Thioredoxin and a nanobody: learning an interface one substitution at a time

The target is thioredoxin from Oceanispirochaeta, possibly one domain of a longer protein: MTDLKDMQEIQDLMSSDGFHLFYLSRPACGVCTAVKEKVLVLLEDFPHIDSYYVNLDLVPEAAGQFSIFTIPAILLYVNGSEYVREARYLSITDLEHQIRRPYELAFNPS

The starting nanobody, numbered like the target sequentially along the chain shown: DVQLQESGGGLVQAGGSLRLSCAASGSFSSFFLMGWWRQAPGKEREFVARIMGGSQTFLADSVKGRFTISIDSAENTLALQMNRLKPEDTAVYYCFAINSSEYWGQGTQVTVSS

Structure prediction before any mutation:
Amino acid sequence: MTDLKDMQEIQDLMSSDGFHLFYLSRPACGVCTAVKEKVLVLLEDFPHIDSYYVNLDLVPEAAGQFSIFTIPAILLYVNGSEYVREARYLSITDLEHQIRRPYELAFNPS
Amino acid sequence: DVQLQESGGGLVQAGGSLRLSCAASGSFSSFFLMGWWRQAPGKEREFVARIMGGSQTFLADSVKGRFTISIDSAENTLALQMNRLKPEDTAVYYCFAINSSEYWGQGTQVTVSS
């Protein structure tokens, strides 16, 4: 995951073409490290998804801009539109199902 | 509620061309992806082409160099230009479009005679 450090960079990426996954967390979040590791393993199956870590201690305005009320949170943006929003009770299986269909149609149609 | 409608199918001789169109009841700007699949008799649906973000195209190897996918934003239509048609291209062609939901047209028959 690429660390994002300012809101303008986040906004530029979320409006860009392609698949952009944002992982929003805080260093003090005890469960966030374990969830992040599971998301990294999942993303090994999706090499065309660019992923970003947003530390809400460093970019606090991102919580308000994305309406994030609980952490960890995951946003998937596809060509400037929000496709996936998951928070708190992240199911890696549900996340995979939400990502896989549009990803396969975009990059590996068969 | 989105409705997709294909048109432009028909009978054509090998080596000929057809242009398929797909109209939507809503704006195409709401979709991540639009494209075409086909189904020949006795076979599963096969991917043909898709367009993402209005310009990022991907075509199946079997149609590369012969088919072109495009969007006419003025007419709000998706098009598939099919050139140098072969009997193996005979199928029902389906338009599809995807946002948080997946939408399919009813299909249009393309028949390529030898």

Everything said here about structure and binding is computed inference; none of it has been observed in an experiment.

The first round tries S100M, in CDR3, the third of the nanobody's three binding loops. After S100M, the binder is predicted to bind about as before. Ser100 sits at the margin of the interface, where it only grazes the target's Tyr83. The longer methionine touches Tyr83 just as lightly and comes near the target's Glu82 as well. Methionine is bigger and greasier than serine, but at a spot with so little contact the extra bulk probably has nothing to grip. The parent sequence, meaning the best design so far, stays as it was.

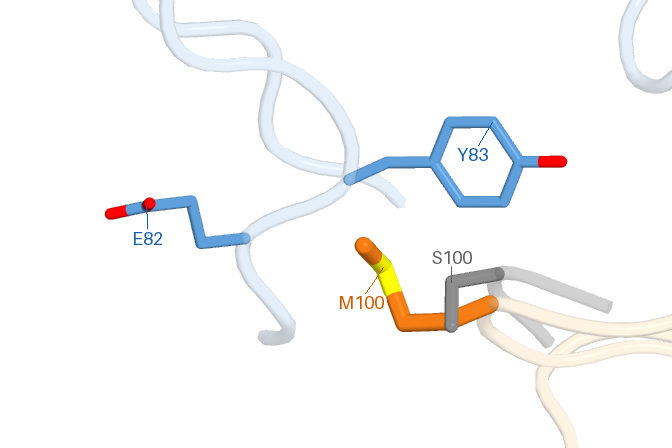
Close-up of S100M, with the old side chain in gray, the new one in orange and the target's Glu82 and Tyr83 in blue. In every panel, a dashed line is a polar contact in that particular model; the description keeps to bonds found in a majority of the models.

The next round makes two substitutions in the same loop, F96S + E102W. The binder with F96S + E102W is predicted to bind the target less avidly than the parent sequence. In the parent, Phe96 makes a light contact with the target's Leu105, while Glu102 forms a salt bridge with the target's Arg101, a pairing of negative with positive charge. With both changed, the model no longer settles on a trustworthy placement, so there are no new contacts to read. Tryptophan carries no charge and cannot replace the salt bridge, which may be part of the trouble, but the pair was tested together and neither substitution can be blamed alone. Both are dropped.

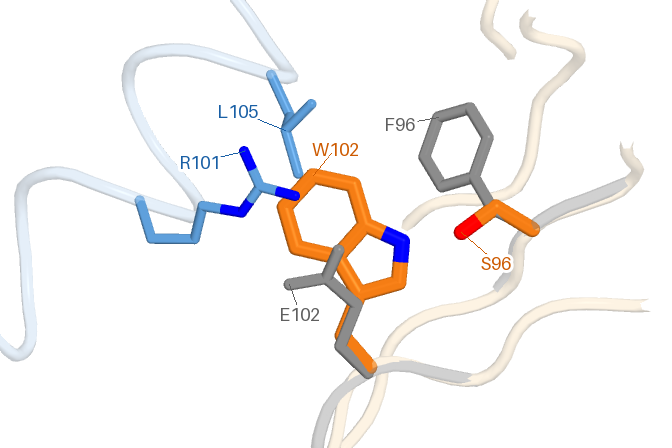
Close-up of F96S and E102W, laid onto the earlier design's pose, with the target's Arg101 and Leu105.

M52S comes next, in CDR2, the second binding loop. Following M52S, predicted binding is reduced. In the parent sequence, Met52 lies against Ala106 and Phe107, two nonpolar residues on a helix of the target. With serine there, the predicted complex loses its definition. Serine is short and polar, so it probably cannot cover that greasy patch as methionine does. This is a single substitution, so the loss belongs to position 52. Met52 stays.

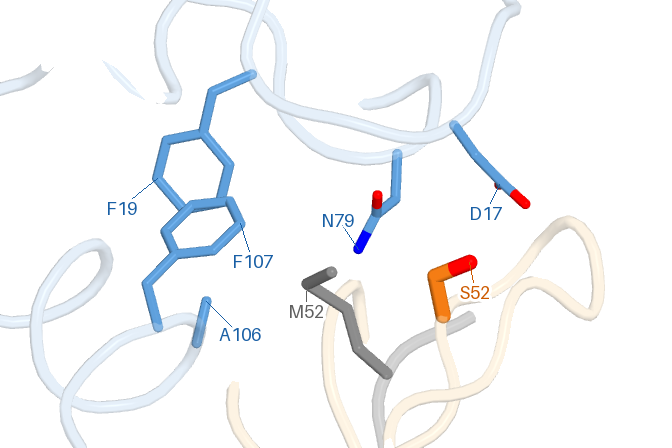
Close-up of M52S, with the target's Asp17, Phe19, Asn79, Ala106 and Phe107.

E102Q returns to the salt bridge in CDR3. E102Q is a loss for binding, according to the prediction. Glutamine has almost the same size and shape as glutamate but no negative charge. Glu102 pairs with the target's Arg101 in the parent sequence; with Gln102, the model finds no dependable arrangement of the two proteins. Because so little else changes, the likeliest reading is that the charge itself matters here. Glu102 is kept.

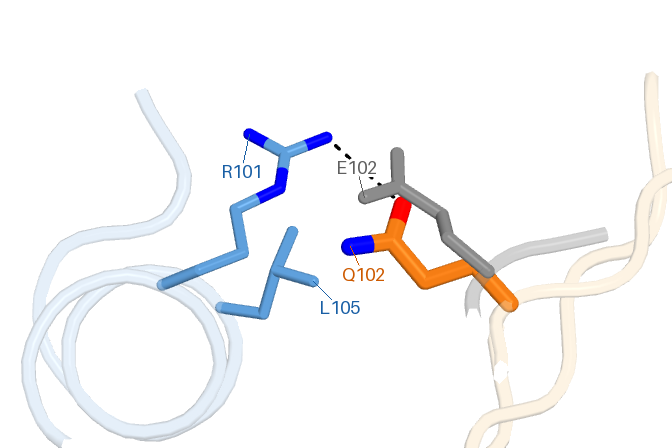
Close-up of E102Q, with the target's Arg101 and Leu105.

I98Y is also in CDR3. Where I98Y is made, this binder's predicted affinity climbs, and by a large margin. Ile98 rests against a single target residue, Leu105. Tyr98 reaches Leu105 and also Tyr83, Arg101 and Pro102, and it forms a hydrogen bond with Tyr83. Tyrosine offers a broad aromatic ring with a polar tip, which probably suits a surface that mixes greasy and polar residues. There are shifts elsewhere too: the binder's Phe32 now meets the target's Phe19, Trp37 forms a hydrogen bond with the backbone of Ser110, and Gln56 forms one with Asn79, while Leu33 gives up its contact with Ala106. I98Y is carried forward into a new parent sequence.

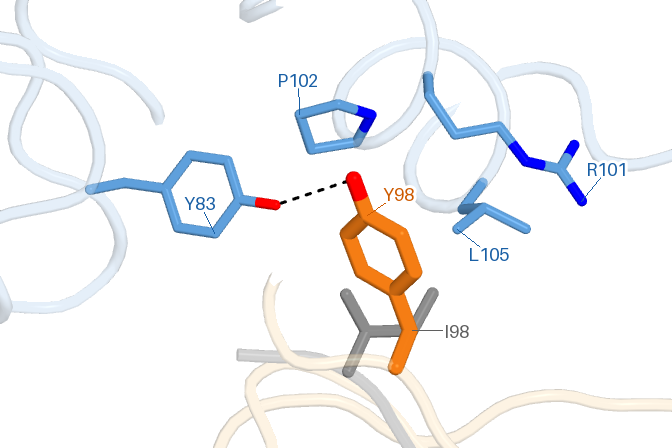
Close-up of I98Y, with the target's Tyr83, Arg101, Pro102 and Leu105.

G53M puts a long side chain into CDR2, where the parent has none. After G53M, the binder is predicted to bind about as tightly as before. Gly53 sits beside the target's Asn79 with only a slight touch. In the variant, the backbone of Met53 forms a hydrogen bond with Asn79, but Gln56 loses the one it had with the target's Asp17. One polar contact arrives as another leaves, which may be why the prediction hardly moves. The methionine side chain itself adds no contact. Gly53 remains.

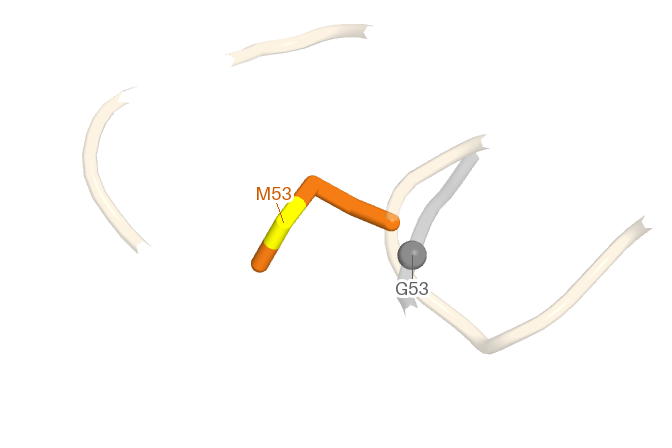
Close-up of G53M, where no target residue is close enough to be drawn.

Two aromatic residues of CDR3 change together in F96L + Y98W. The binder with F96L + Y98W is expected to bind the target less avidly than the parent sequence. Phe96 now has a fuller contact with the target's Leu105, and Leu96 preserves it. Trp98 is different: it keeps Pro102 and Leu105 but gives up Tyr83, Arg101 and the hydrogen bond to Tyr83. Leu33 regains its contact with Ala106, evidently not enough to compensate. Tryptophan is aromatic but larger than tyrosine and lacks its hydroxyl group, so it may fit this spot less well, though the paired change at 96 keeps that from being certain. Neither substitution is carried forward.

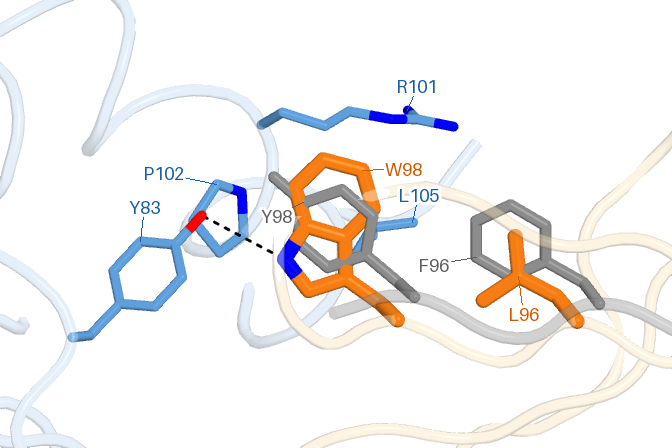
Close-up of F96L and Y98W, with the target's Tyr83, Arg101, Pro102 and Leu105.

L33H + M52Y + G53E spans CDR1, the first binding loop, and CDR2. Following L33H + M52Y + G53E, predicted binding is sharply reduced. In the parent sequence, Leu33 sits against the target's Leu105, Met52 against Ala106, and Gly53 just beside Asn79. With all three replaced, no reliable complex emerges from the model. Histidine is more polar than leucine and probably a poor partner for Leu105, but three substitutions at once leave the blame undivided. All three are discarded.

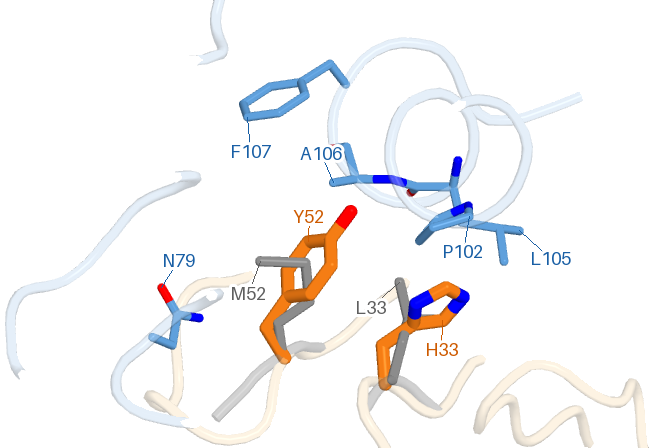
Close-up of L33H and M52Y, laid onto the earlier design's pose, with the target's Asn79, Pro102, Leu105, Ala106 and Phe107.

Position 33 changes again in L33W + S100N. L33W + S100N is a large loss for binding, by the model's estimate. Leu33 touches the target's Leu105, and Ser100 lightly meets Tyr83. Neither contact can be traced in the variant, whose placement is too uncertain to interpret. Tryptophan is nonpolar enough for the neighborhood but much bulkier than leucine, so crowding is a plausible cause. S100N came along with it and cannot be cleared, although position 100 has tolerated a change before. The parent sequence keeps Leu33 and Ser100.

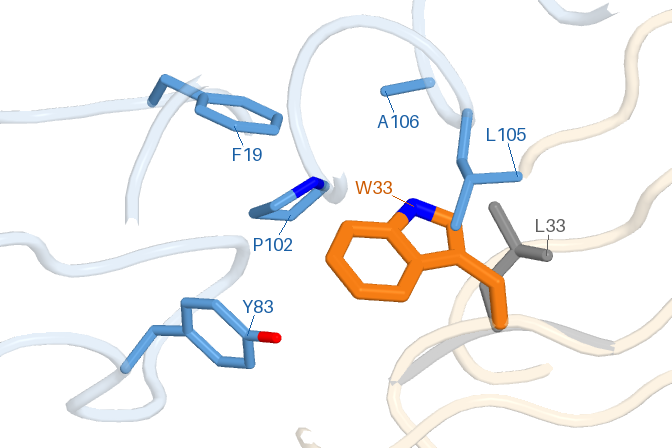
Close-up of L33W, laid onto the earlier design's pose, with the target's Phe19, Tyr83, Pro102, Leu105 and Ala106.

F32L + F58L trades two phenylalanines for leucines, one in CDR1 and one in CDR2. Where F32L + F58L is made, this binder's predicted affinity climbs. The contacts do not make that obvious. Phe32 lies against the target's Phe19, Val78, Tyr83 and Pro102, whereas Leu32 keeps only Val78 and Tyr83. Position 58 rests on Pro109 with either side chain. Trp37 gains a contact with Pro109, while Tyr98 loses its hydrogen bond to Tyr83. On balance the list of contacts gets shorter, so it doesn't explain the improvement, and the two substitutions were not separated. Both join the parent sequence.

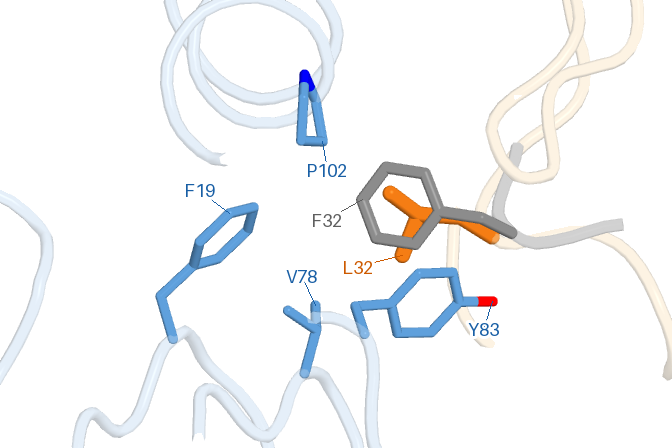
Close-up of F32L, with the target's Phe19, Val78, Tyr83 and Pro102.

S30A + L32I + L58G revisits both of those positions and adds a third. After S30A + L32I + L58G, the binder is predicted to bind more loosely. Position 30, in CDR1, has no steady contact with the target before or after. Ile32 still meets Val78 and Tyr83, just as Leu32 did. The clear loss is at 58, where glycine has no side chain to set against the target's Pro109. Tyr98 recovers its hydrogen bond to Tyr83, yet the prediction still falls. The missing contact at 58 is a reasonable suspect, but not a proven one in a group of three. None of the three is kept.

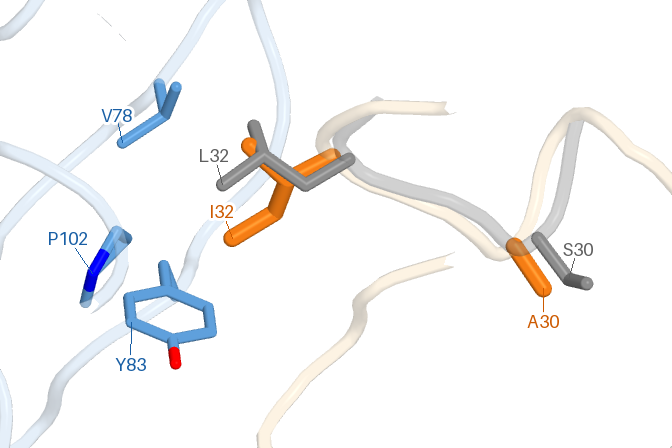
Close-up of S30A and L32I, with the target's Val78, Tyr83 and Pro102.

L32P tests CDR1 position 32 by itself. The binder with L32P is predicted to bind the target less avidly than the parent sequence. Leu32 touches both Val78 and Tyr83 on the target's strands; Pro32 holds on to Tyr83 alone. Proline is smaller than leucine and its ring is rigid, so it probably cannot cover both neighbors. With only one substitution made, the drop can be assigned to this position. Leu32 stays.

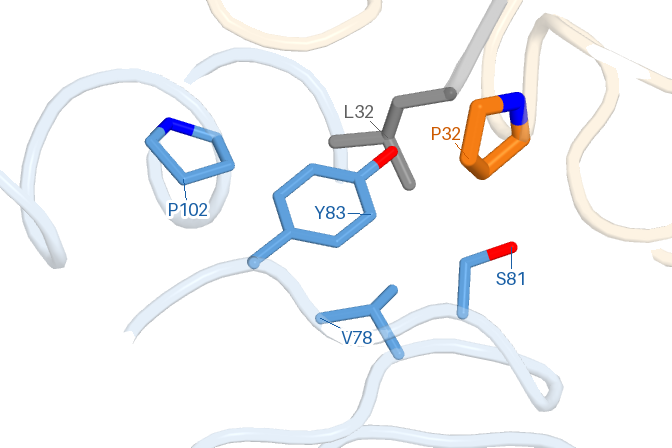
Close-up of L32P, with the target's Val78, Ser81, Tyr83 and Pro102.

F28I + G54D + S100G scatters changes over all three loops. Following F28I + G54D + S100G, predicted binding is enhanced. Here, too, the contacts say little about why. Positions 28 in CDR1 and 54 in CDR2 have no steady contact with the target in either version. At 100, in CDR3, serine has no steady contact in this parent, and glycine makes only a faint one with Tyr83. The benefit might come from the shape or stability of the loops instead of direct contact, but nothing here confirms that, and no single substitution can claim it. All three are carried forward.

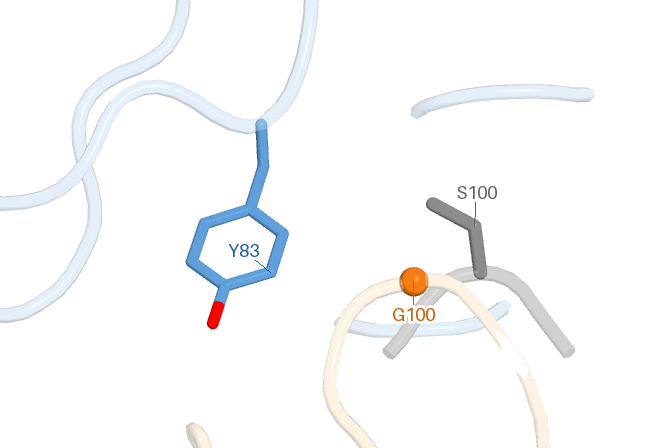
Close-up of S100G, with the target's Tyr83.

L32I + G53Q follows, in CDR1 and CDR2. L32I + G53Q is a loss for binding, as modelled. In the new parent sequence, Leu32 lies against Val78 and Tyr83, and its backbone forms a hydrogen bond with Tyr83. Ile32 keeps the side-chain contacts but not that bond. Gln53 touches Asn79 no more firmly than glycine did. Nearby, Gln56 loses its hydrogen bonds to both Asp17 and Asn79, and the binder's Asp54 moves up against the target's Asp17. Lost hydrogen bonds and two negative charges brought close together would both be expected to weaken binding, though which substitution sets this off is unclear. Leu32 and Gly53 are retained.

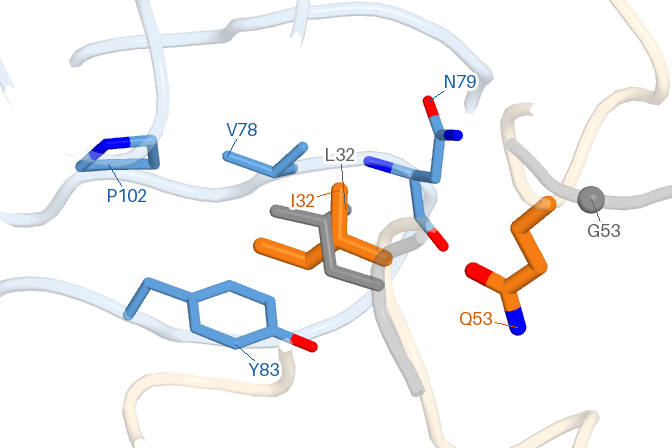
Close-up of L32I and G53Q, with the target's Val78, Asn79, Tyr83 and Pro102.

R50E reverses a charge in CDR2. Where R50E is made, this binder's predicted affinity slips a long way. In the parent sequence, the side chain of Arg50 forms a hydrogen bond with the backbone of the target's Ala106 and also lies against that residue. With glutamate, the model can no longer place the binder convincingly. Glutamate is shorter than arginine and negative where arginine is positive, so it probably cannot reproduce that hold on the helix. As a lone substitution, this points squarely at position 50. Arg50 stays.

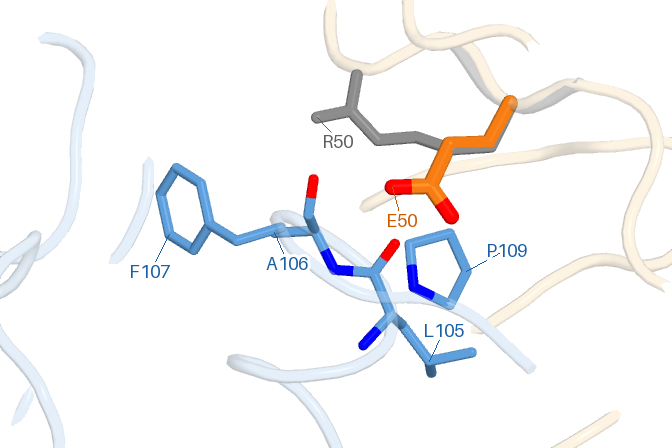
Close-up of R50E, laid onto the earlier design's pose, with the target's Leu105, Ala106, Phe107 and Pro109.

Q56L + E102Y removes two polar side chains, one from CDR2 and one from CDR3. After Q56L + E102Y, the binder is predicted to bind far more loosely. Gln56 forms hydrogen bonds with the target's Asp17 and Asn79, and Glu102 has its salt bridge with Arg101. The variant yields no well-defined complex. Leucine cannot form side-chain hydrogen bonds and tyrosine has no negative charge to offer Arg101, so both anchors are probably lost. How much each one contributes can't be told from the pair. Gln56 and Glu102 are kept.

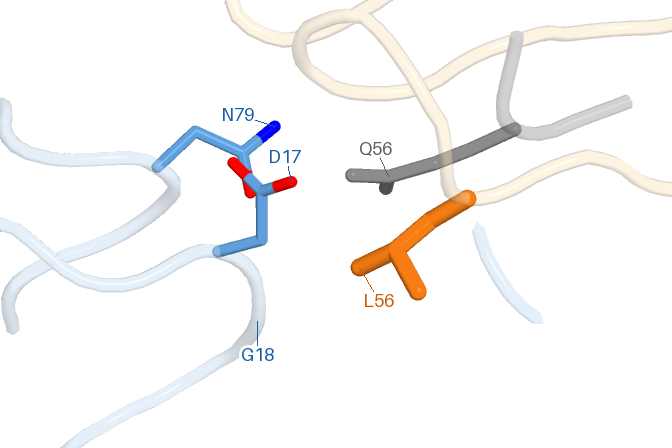
Close-up of Q56L, with the target's Asp17, Gly18 and Asn79.

M52V + Y98N + E102L alters three contact residues at once. The binder with M52V + Y98N + E102L is expected to bind the target far less avidly than the parent sequence. Met52 rests on Ala106; Tyr98 covers Arg101, Pro102 and Leu105; Glu102 pairs with Arg101. None of these contacts can be found with confidence in the variant. Asparagine lacks tyrosine's aromatic ring and leucine lacks glutamate's charge, so a broad weakening is no surprise, but the damage can't be divided among the three. The parent sequence is unchanged.

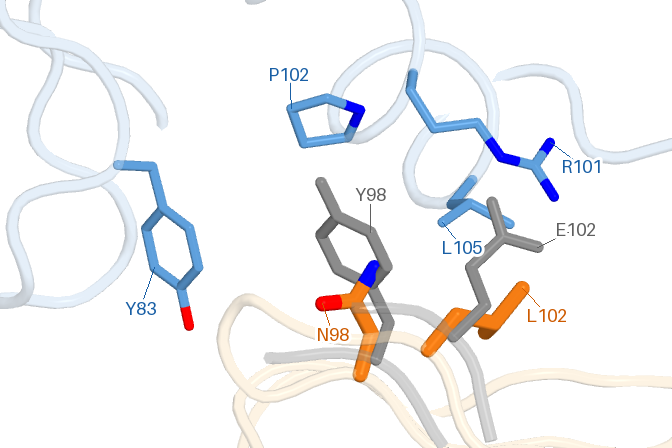
Close-up of Y98N and E102L, laid onto the earlier design's pose, with the target's Tyr83, Arg101, Pro102 and Leu105.

L32Y + Q56S pairs a larger side chain in CDR1 with a smaller one in CDR2. Following L32Y + Q56S, predicted binding is greatly reduced. Judged by position 32 alone, that would be surprising. Tyr32 touches Phe19, Val78, Tyr83 and Pro102, keeps the backbone hydrogen bond to Tyr83, and adds a side-chain hydrogen bond to the backbone of Pro102. Ser56, however, has no steady contact with the target, so Gln56's bonds to Asp17 and Asn79 are gone. Asp54 now lies against Asn79 and close to the like-charged Asp17. Serine is probably too short to do glutamine's work, and that loss may outweigh the gains at 32. Both substitutions are set aside.

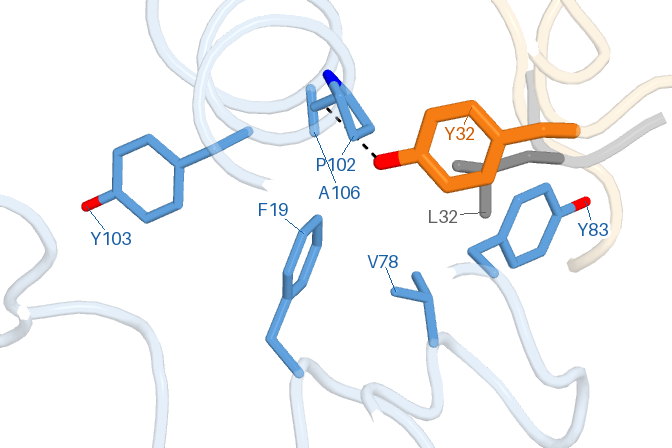
Close-up of L32Y, with the target's Phe19, Val78, Tyr83, Pro102, Tyr103 and Ala106.

L33F + R50T + G53L changes one residue in CDR1 and two in CDR2. L33F + R50T + G53L is a large loss for binding, the model suggests. Leu33 sits against Leu105, Arg50 holds Ala106 through its side chain, and Gly53 merely brushes Asn79. In the variant, the model offers no pose clear enough to show what replaces them. Threonine is short and uncharged, so it probably cannot stand in for arginine, which is reason enough to expect harm, though the other two may add to it. All three are rejected.

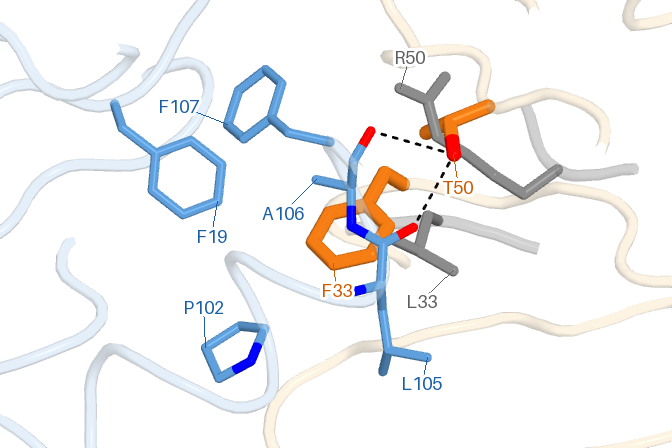
Close-up of L33F and R50T, with the target's Phe19, Pro102, Leu105, Ala106 and Phe107.

The best design overall is therefore the parent sequence left standing, which carries F28I, F32L, G54D, F58L, I98Y and S100G. It is predicted to bind far better than the starting nanobody: DVQLQESGGGLVQAGGSLRLSCAASGSISSFLLMGWWRQAPGKEREFVARIMGDSQTLLADSVKGRFTISIDSAENTLALQMNRLKPEDTAVYYCFAYNGSEYWGQGTQVTVSS

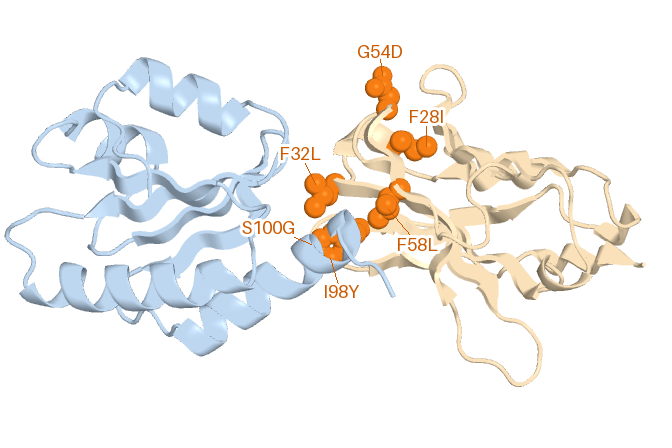
The whole final complex, with the target in pale blue, the binder in pale orange and the side chains that differ from the start as orange spheres.

What does this target want from a binder? The predictions favor a set of greasy contacts held in place by a few well-chosen polar ones. Much of the interface gathers on the target's helix, around Leu105 and Ala106. Position 98 favors tyrosine, whose broad ring covers Arg101, Pro102 and Leu105. Its hydrogen bond to Tyr83 comes and goes between designs, so the coverage looks like the steadier benefit. Tryptophan and asparagine there both appeared in losing combinations.

Around it, position 52 favors methionine: serine alone weakened the prediction, and valine and tyrosine fell in mixed sets. Position 33 seems to want leucine, since histidine, tryptophan and phenylalanine all came with large losses, though never by themselves. Position 32 favors leucine over proline, while isoleucine and tyrosine lost only in company. Position 58 does well with leucine against Pro109, and glycine looks like a poor choice, though it was tested only in a group. Phe96 meets Leu105, but its own importance is unresolved. The framework residues Trp37 and Phe47 add contacts near Pro109 and were never varied.

The polar anchors look more exacting. Position 102 needs a negative charge to face Arg101, as even the near-identical glutamine cost predicted binding. Position 50 favors arginine: glutamate alone brought a large predicted loss, and threonine fell in a mixed set. Position 56 favors glutamine for Asp17 and Asn79, with the caution that its replacements were always tested alongside others.

At the edges there is more freedom. Methionine was neutral in the predictions at 53 and, in the starting design, at 100, and the changes at 28, 54 and 100 helped as a group for reasons the contacts don't reveal. What to avoid is clearer: putting a small polar residue at 52, neutralizing Glu102, or reversing the charge of Arg50. It also seems wise not to let a negative residue such as Asp54 drift toward the target's Asp17. A longer list of contacts is no guarantee either, as the rounds at position 32 show.